Editing a nanobody against a Brevibacillus sporulation protein

The target is a YabP/YqfC family sporulation protein from Brevibacillus, or possibly one domain of it.

Target sequence: MSNKHELIMVNRNKVQVSGVKDIVSLDDTSITLETTNGFLEVSGEKLKVTNLNLETGEVSIIGEVVEIKYLT

Starting nanobody, numbered sequentially rather than by an antibody scheme: QVQLVESGGGLVQPGGSLRLSCAASGFTLGDYYVNWYRQVPGQGLEWVTSIYKDEPLDYADSVKGRFTVSRDNPKSTVSLQMNSLKPEDTGVYYCMALKIGGRGVQHWGQGTQVTVSS

This is the structural model for those sequences.
């Protein structure tokens, strides 16, 4: 598996992100990740991070997703 | 030197309970994001649960309803209460701590063995 950045969203309630270098902020309405392809903000409600491992660069987010935005 | 130390592992019969602890040495767990992982012999590392501040974030499906993660902020420890243990819960349990906004540095413990066997 390469170090590329991928984002997969299922039913707007699960987001799987690869290529993650850091979790910059974590809140139940907004999560910001630094990725190999820029800073990524996932916004919504009741957001939780599951299965985080920065050695593999993988993060799973669950909740009610409203917006996915690259900030740079 | 900065370390996490797991404790509380042991041998227990199926249906039994254990309580694991994860304690910081050289730093304060405070607001760190903390994961529990386990390593079953011959398999990869499996995420078990996560806690941020005082809030459990989620549990792996295989442990939901049986395991409870909690934080004791005055003692700077995180605990994993494991009830209704099954042989498939056998493995080495690791805690990992990460400071949100801390530039990606992860602190790992050395692991504590849990064996569930009749």
């Amino acid at each position: 598996m390469s170090n590329k950045h991928e984002l997969i969203m299922v039913n707007r309630n699960k987001v799987q992100v690869s290529g993650v270098k850091d979790i910059v902020s974590l809140d139940d309405t907004s999560i910001t990740l630094e990725t190999t392809n820029g800073f990524l903000e996932v916004s919504g409600e009741k957001l939780k991070v599951t299965n985080l491992n920065l050695e593999t660069g993988e993060v799973s987010i669950i909740g009610e997703v409203v917006e996915i935005k690259y900030l740079t | 030197q900065v370390q996490l130390v797991e404790s509380g592992g042991g041998l227990v019969q199926p249906g039994g309970s254990l309580r694991l602890s994860c304690a910081a040495s050289g730093f304060t767990l405070g607001d760190y994001y903390v994961n529990w992982y386990r390593q079953v012999p011959g398999q990869g590392l499996e995420w078990v649960t996560s806690i941020y501040k005082d809030e459990p974030l989620d549990y792996a499906d295989s442990v939901k309803g049986r395991f409870t993660v909690s934080r004791d902020n005055p003692k700077s420890t995180v605990s994993l209460q494991m009830n209704s243990l099954k042989p498939e819960d056998t493995g080495v349990y690791y805690c990992m701590a990460l400071k949100i906004g801390g530039r990606g540095v992860q602190h790992w413990g050395q692991g504590t063995q849990v064996t569930v066997s009749s």

All structures and changes in binding described here are computed, not measured.

The first mutant combines p.Tyr52Ile and p.Leu57Phe in CDR2. In the parent sequence (the best design at any given point), Tyr52 rests against target Leu26, while Leu57 only grazes target Lys48 and Val49. The result is a predicted loss, and both edits are discarded. The mutant cannot be placed reliably on the target, and this pair alone does not reveal which edit is responsible.

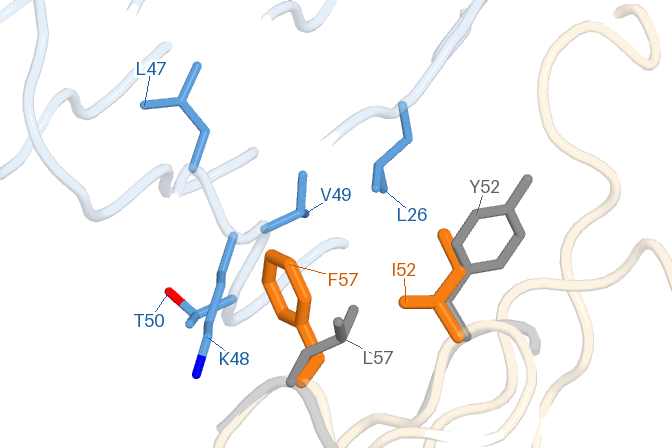
The p.Tyr52Ile and p.Leu57Phe mutant laid onto the parent's pose near target Leu26 and Leu47 to Thr50, with old side chains gray, new ones orange and target residues blue. Only one of the repeated predictions is pictured each time, with dashes for its possible hydrogen bonds; a bond that most other predictions lack is treated as absent in the text.

The edit p.Glu55Leu replaces a CDR2 glutamate that has no stable contact with the target. The modelled interface improves, and Leu55 enters the parent sequence. It lies against target Asp27 and Asp28. Binder Pro56, Asp58 and Met96 gain contacts with target Asp28, Lys48 and Leu52, respectively, although others are lost, including the hydrogen bond from binder Asn35 to the target Leu52 backbone. Leucine is no natural partner for aspartate, so the benefit probably comes from removing a negative charge beside an acidic patch.

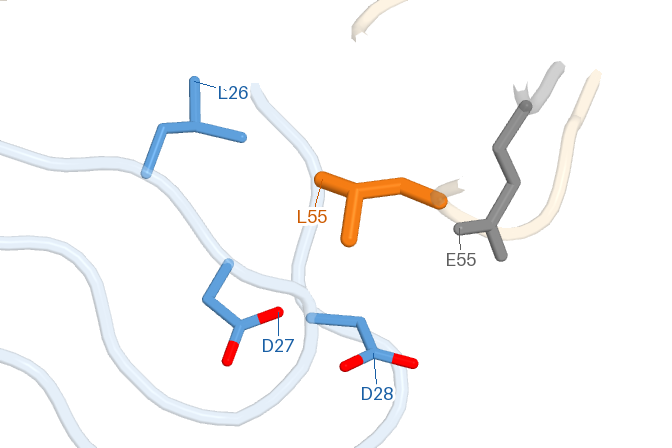
The p.Glu55Leu site near target Leu26, Asp27 and Asp28, with the old binder laid onto the new pose.

Next door, p.Pro56Arg changes the proline that now touches target Asp28. This brings a predicted loss, so proline stays. Arg56 does form a salt bridge with target Asp28 and contacts Asp27, but binder Leu55 leaves Asp27, and binder Tyr33 loses both its packing and its hydrogen bond with target Val49. Proline restricts backbone rotation, and the loop shape it supports may be worth more than an exposed charge pair.

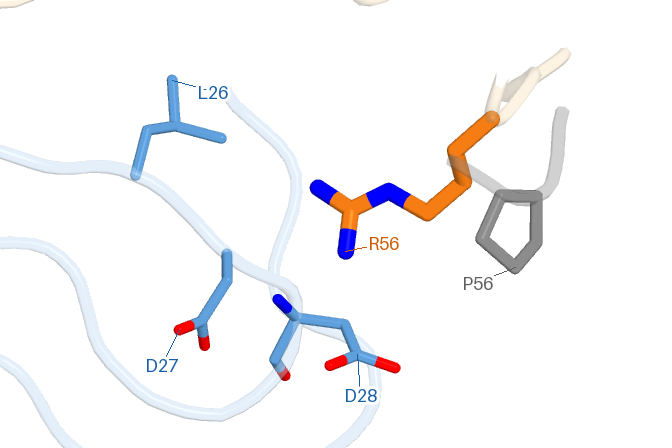
The p.Pro56Arg site near target Leu26, Asp27 and Asp28, with the old binder laid onto the new pose.

In CDR1, p.Tyr33Val replaces a ring that contacts target Leu26, Val49 and Leu52 and a hydroxyl that hydrogen-bonds to the Val49 backbone. The modelled interface deteriorates sharply, and the edit is dropped. No dependable arrangement of the complex emerges. Valine is hydrophobic, but it may be too short to reach this nonpolar surface.

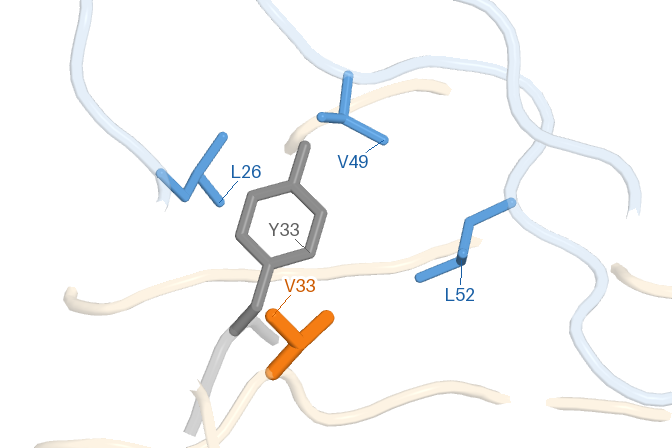
The p.Tyr33Val site with target Leu26, Val49 and Leu52.

A CDR3 mutant pairs p.Gly101Arg with p.Val105Pro. Gly101 makes a backbone-to-backbone hydrogen bond with target Ile23, whereas Val105 has no consistent target contact. A large predicted loss follows, and neither edit is kept. The binding geometry becomes uncertain. Arginine could crowd the close backbone approach that glycine permits, or proline could distort the loop, but the two effects cannot be separated.

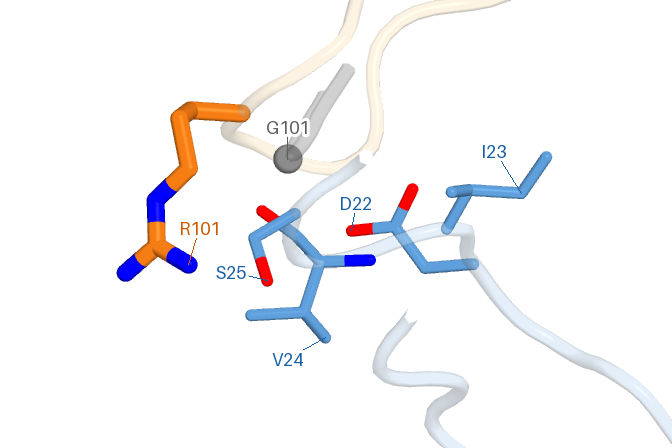
The p.Gly101Arg site near target Asp22, Ile23, Val24 and Ser25, with the mutant laid onto the parent's pose.

The edit p.Tyr33Leu returns to the tyrosine that spans target Leu26, Val49 and Leu52. Here the modelled interface improves, and the mutant becomes the parent sequence. Leu33 retains only the Leu26 contact, and binder Met96 and Leu98 part from target Leu52. In exchange, binder Trp47 meets target Asn51, Asp58 meets target Ile62, and Gly101 gains a backbone hydrogen bond with target Val24. Leucine, longer than valine and less bulky than tyrosine, may reach Leu26 while letting the surrounding surfaces settle together.

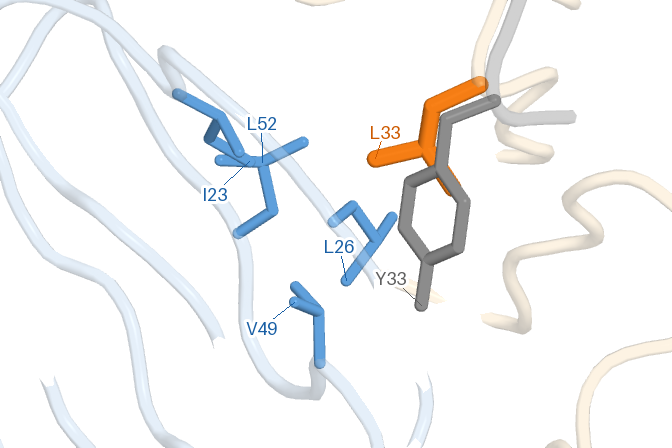
The p.Tyr33Leu site with target Ile23, Leu26, Val49 and Leu52.

Next come p.Asn35Met in CDR1 and p.Gly102Ser in CDR3, whose original residues only brush target Leu52 and Asp22, respectively. Together they give a predicted gain, and both are carried forward. Met35 lies against target Val49, Thr50 and Leu52, while Ser102 remains marginal. Binder Tyr37 gains a hydrogen bond to the target Thr50 backbone, and binder Arg103 gains packing with target Asp22 and a salt bridge with Glu34. Binder Trp47 and Leu55 give up some contacts. Flexible, nonpolar methionine plausibly suits this hydrophobic stretch, but neither edit is tested alone, so the credit belongs to the pair.

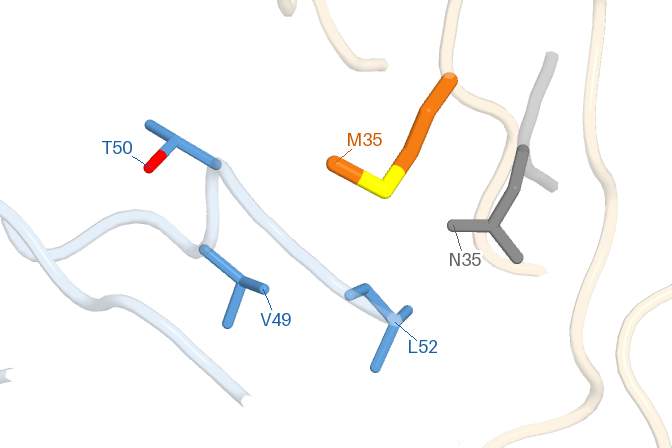
The p.Asn35Met site with target Val49, Thr50 and Leu52.

With p.Leu33Thr, the leucine resting on target Leu26 gives way to a smaller, more polar residue. The predicted loss is large, and leucine is retained. This mutant finds no credible position on the target. Threonine, like valine, is short and branches at the beta carbon, which suggests that position 33 needs the longer reach that leucine and tyrosine share.

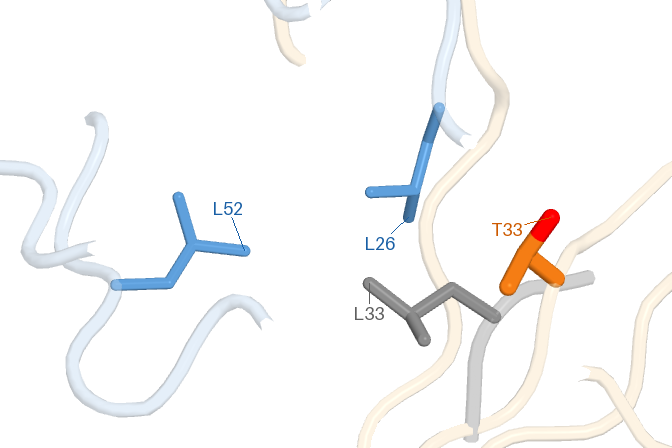
The p.Leu33Thr site with target Leu26 and Leu52.

The edit p.Ser50Glu lengthens a CDR2 residue that scarcely reaches target Val49. The modelled interface improves, so Glu50 joins the parent sequence. It lies along target Lys48 and hydrogen-bonds to the Val49 backbone. Binder Trp47 also picks up target Ile62, while Met35 releases target Thr50. Glutamate appears long enough to reach the backbone of this target strand, and its negative charge is compatible with the neighboring lysine.

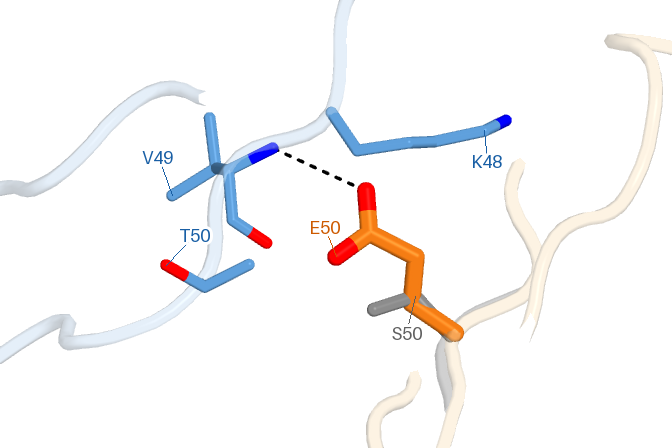
The p.Ser50Glu site with target Lys48, Val49 and Thr50.

In p.Leu57Lys, a positive charge replaces the CDR2 leucine that skims target Lys48. The outcome is a predicted loss, and the edit is set aside. Lys57 makes just as little contact, but binder Glu50 and Tyr37 lose their hydrogen bonds to the target backbone, and Trp47 trades its contact with target Ile62 for a hydrogen bond to the Thr50 backbone. A second lysine near target Lys48 may be repelled or may distract Glu50, though the contacts establish neither explanation.

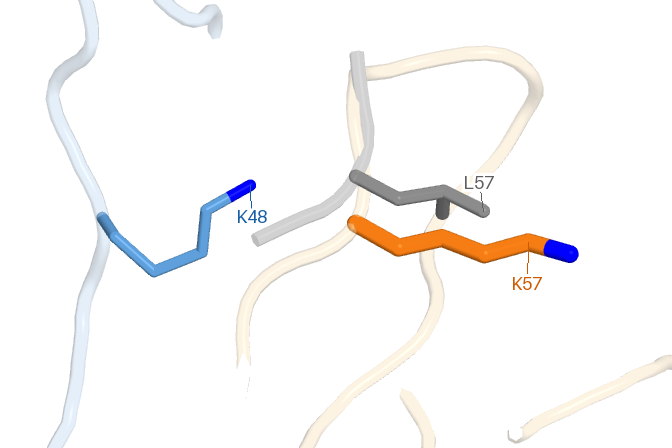
The p.Leu57Lys site with target Lys48.

The edit p.Glu50Asp keeps the charge but shortens the side chain that contacts target Lys48 and the Val49 backbone. The modelled interface deteriorates, and glutamate remains. Asp50 forms a salt bridge with Lys48 but lacks the backbone hydrogen bond. Binder Met35 regains target Thr50, and Trp47 loses target Ile62. Reaching the backbone thus seems to matter more than pairing charges.

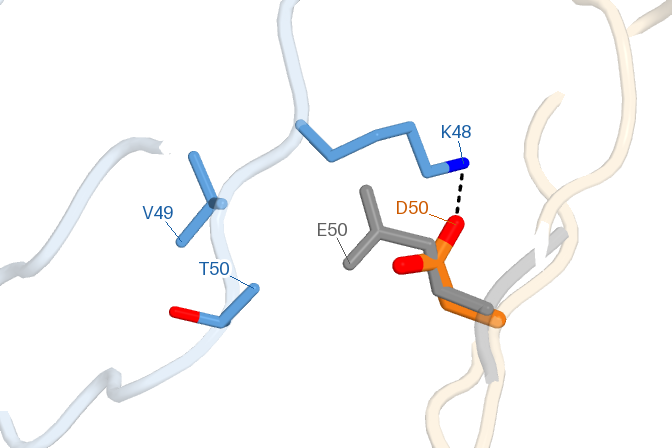
The p.Glu50Asp site with target Lys48, Val49 and Thr50.

A single edit, p.Tyr52Val, now removes the binder ring that leans on target Leu26. It causes a large predicted loss and is not adopted. Val52 hardly reaches Leu26, and binder Leu33 loses that residue too. The Tyr37 hydrogen bond and the Trp47 contact with target Ile62 also disappear, and small additions elsewhere do not compensate. Tyr52 and Leu33 probably enclose Leu26 together, so shrinking one unsettles the other.

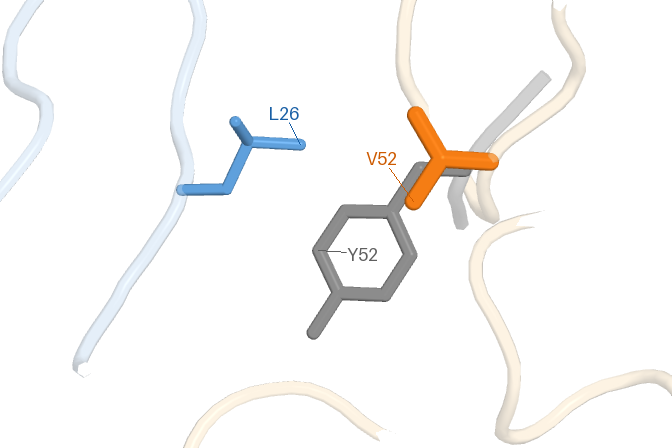
The p.Tyr52Val site with target Leu26.

The edit p.Tyr52Thr offers target Leu26 a small hydroxyl-bearing side chain in place of the same tyrosine. Again the modelled interface deteriorates severely, and the parent sequence stands. The complex has no well-defined arrangement. A hydroxyl group apparently cannot substitute for the broad surface of the ring.

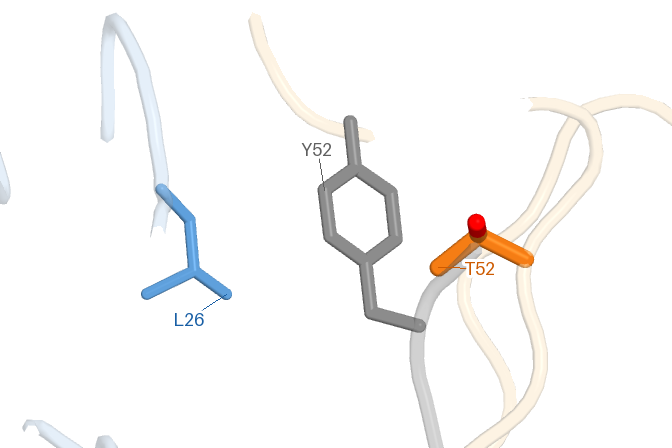
The p.Tyr52Thr site with target Leu26.

With p.Leu55Asn, the leucine beside target Asp27 becomes polar but stays neutral. Predicted binding is essentially unchanged, and the parent sequence keeps leucine. Asn55 hydrogen-bonds to the target Leu26 backbone, and binder Glu50 adds packing against target Val49. That two such different neutral residues perform alike supports the idea that the original glutamate's charge was the liability.

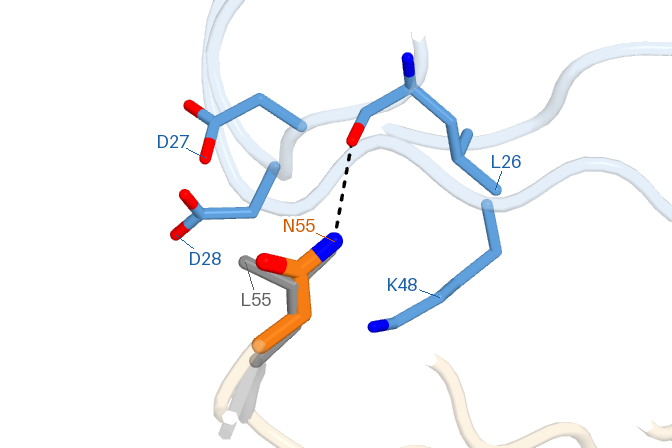
The p.Leu55Asn site with target Leu26, Asp27, Asp28 and Lys48.

In CDR3, p.Ser102Arg enlarges a residue that makes only glancing contact with target Asp22. The modelled interface holds about level, and serine stays. Arg102 does not engage Asp22 any further, while binder Arg103 comes close to the like-charged target Lys21. Position 102 probably faces mostly solvent, where a charge contributes little.

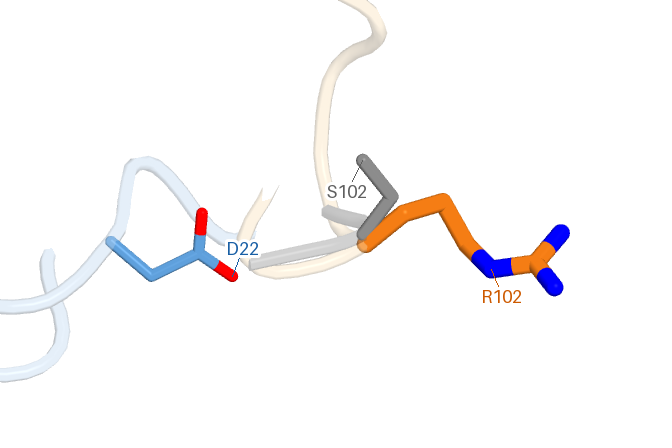
The p.Ser102Arg site with target Asp22.

The edit p.Glu50Pro puts a rigid ring in place of the glutamate that contacts target Lys48 and hydrogen-bonds to Val49. A large predicted loss results, and the edit is rejected. Pro50 only grazes Val49, and the backbone hydrogen bond between binder Pro56 and target Lys48 is lost. Beyond removing glutamate's interactions, proline lacks a backbone NH and may disturb the strand leading into CDR2.

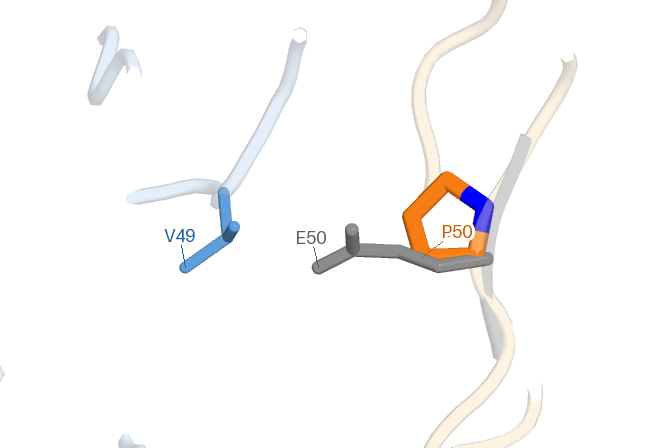
The p.Glu50Pro site near target Val49, with the old binder laid onto the new pose.

The edit p.Tyr52Ser substitutes a very small polar residue for the tyrosine covering target Leu26. The modelled interface deteriorates markedly, so tyrosine is kept. No trustworthy complex is obtained. As with valine and threonine, the likely cause is too little surface to cover Leu26.

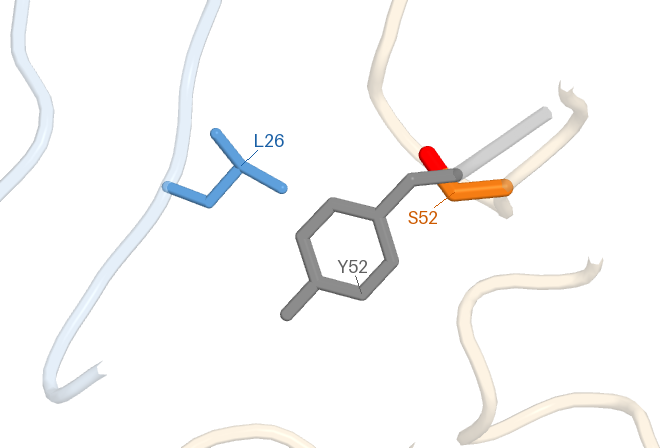
The p.Tyr52Ser site with target Leu26.

The best design overall carries p.Tyr33Leu, p.Asn35Met, p.Ser50Glu, p.Glu55Leu and p.Gly102Ser. It shows a large predicted gain over the starting nanobody, and its interface is modelled with confidence.

Final sequence: QVQLVESGGGLVQPGGSLRLSCAASGFTLGDYLVMWYRQVPGQGLEWVTEIYKDLPLDYADSVKGRFTVSRDNPKSTVSLQMNSLKPEDTGVYYCMALKIGSRGVQHWGQGTQVTVSS

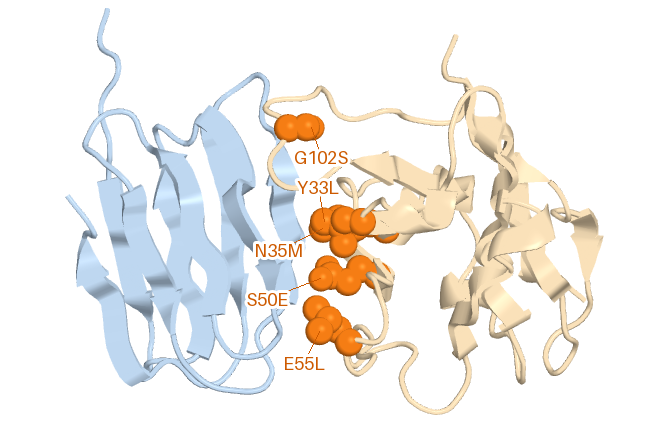
The whole final complex, with the target pale blue, the binder pale orange and side chains that differ from the start as orange spheres.

For this target, the predictions favor a binder that covers target Leu26 with a large ring at position 52 and a leucine at position 33, assisted by Ile100. They favor glutamate at position 50, long enough to reach the target Val49 backbone beside Lys48. Near target Asp27 and Asp28, they favor a neutral residue at position 55 followed by Pro56. The best model also sets nonpolar Met35 against target Val49 and Leu52, pairs Arg103 with target Glu34, and anchors the target backbone through Tyr37, Gly101 and Gln106, although none of these residues is tested alone. Position 102 accepts serine or arginine about equally.

The predictions disfavor short side chains at positions 33 and 52, proline at 50, glutamate at 55, lysine at 57, and the combination of Arg101 with Pro105. They also caution against judging an edit by a new salt bridge, since both Arg56 and Asp50 form one while giving up a hydrogen bond to the target Val49 backbone, and both bring a predicted loss.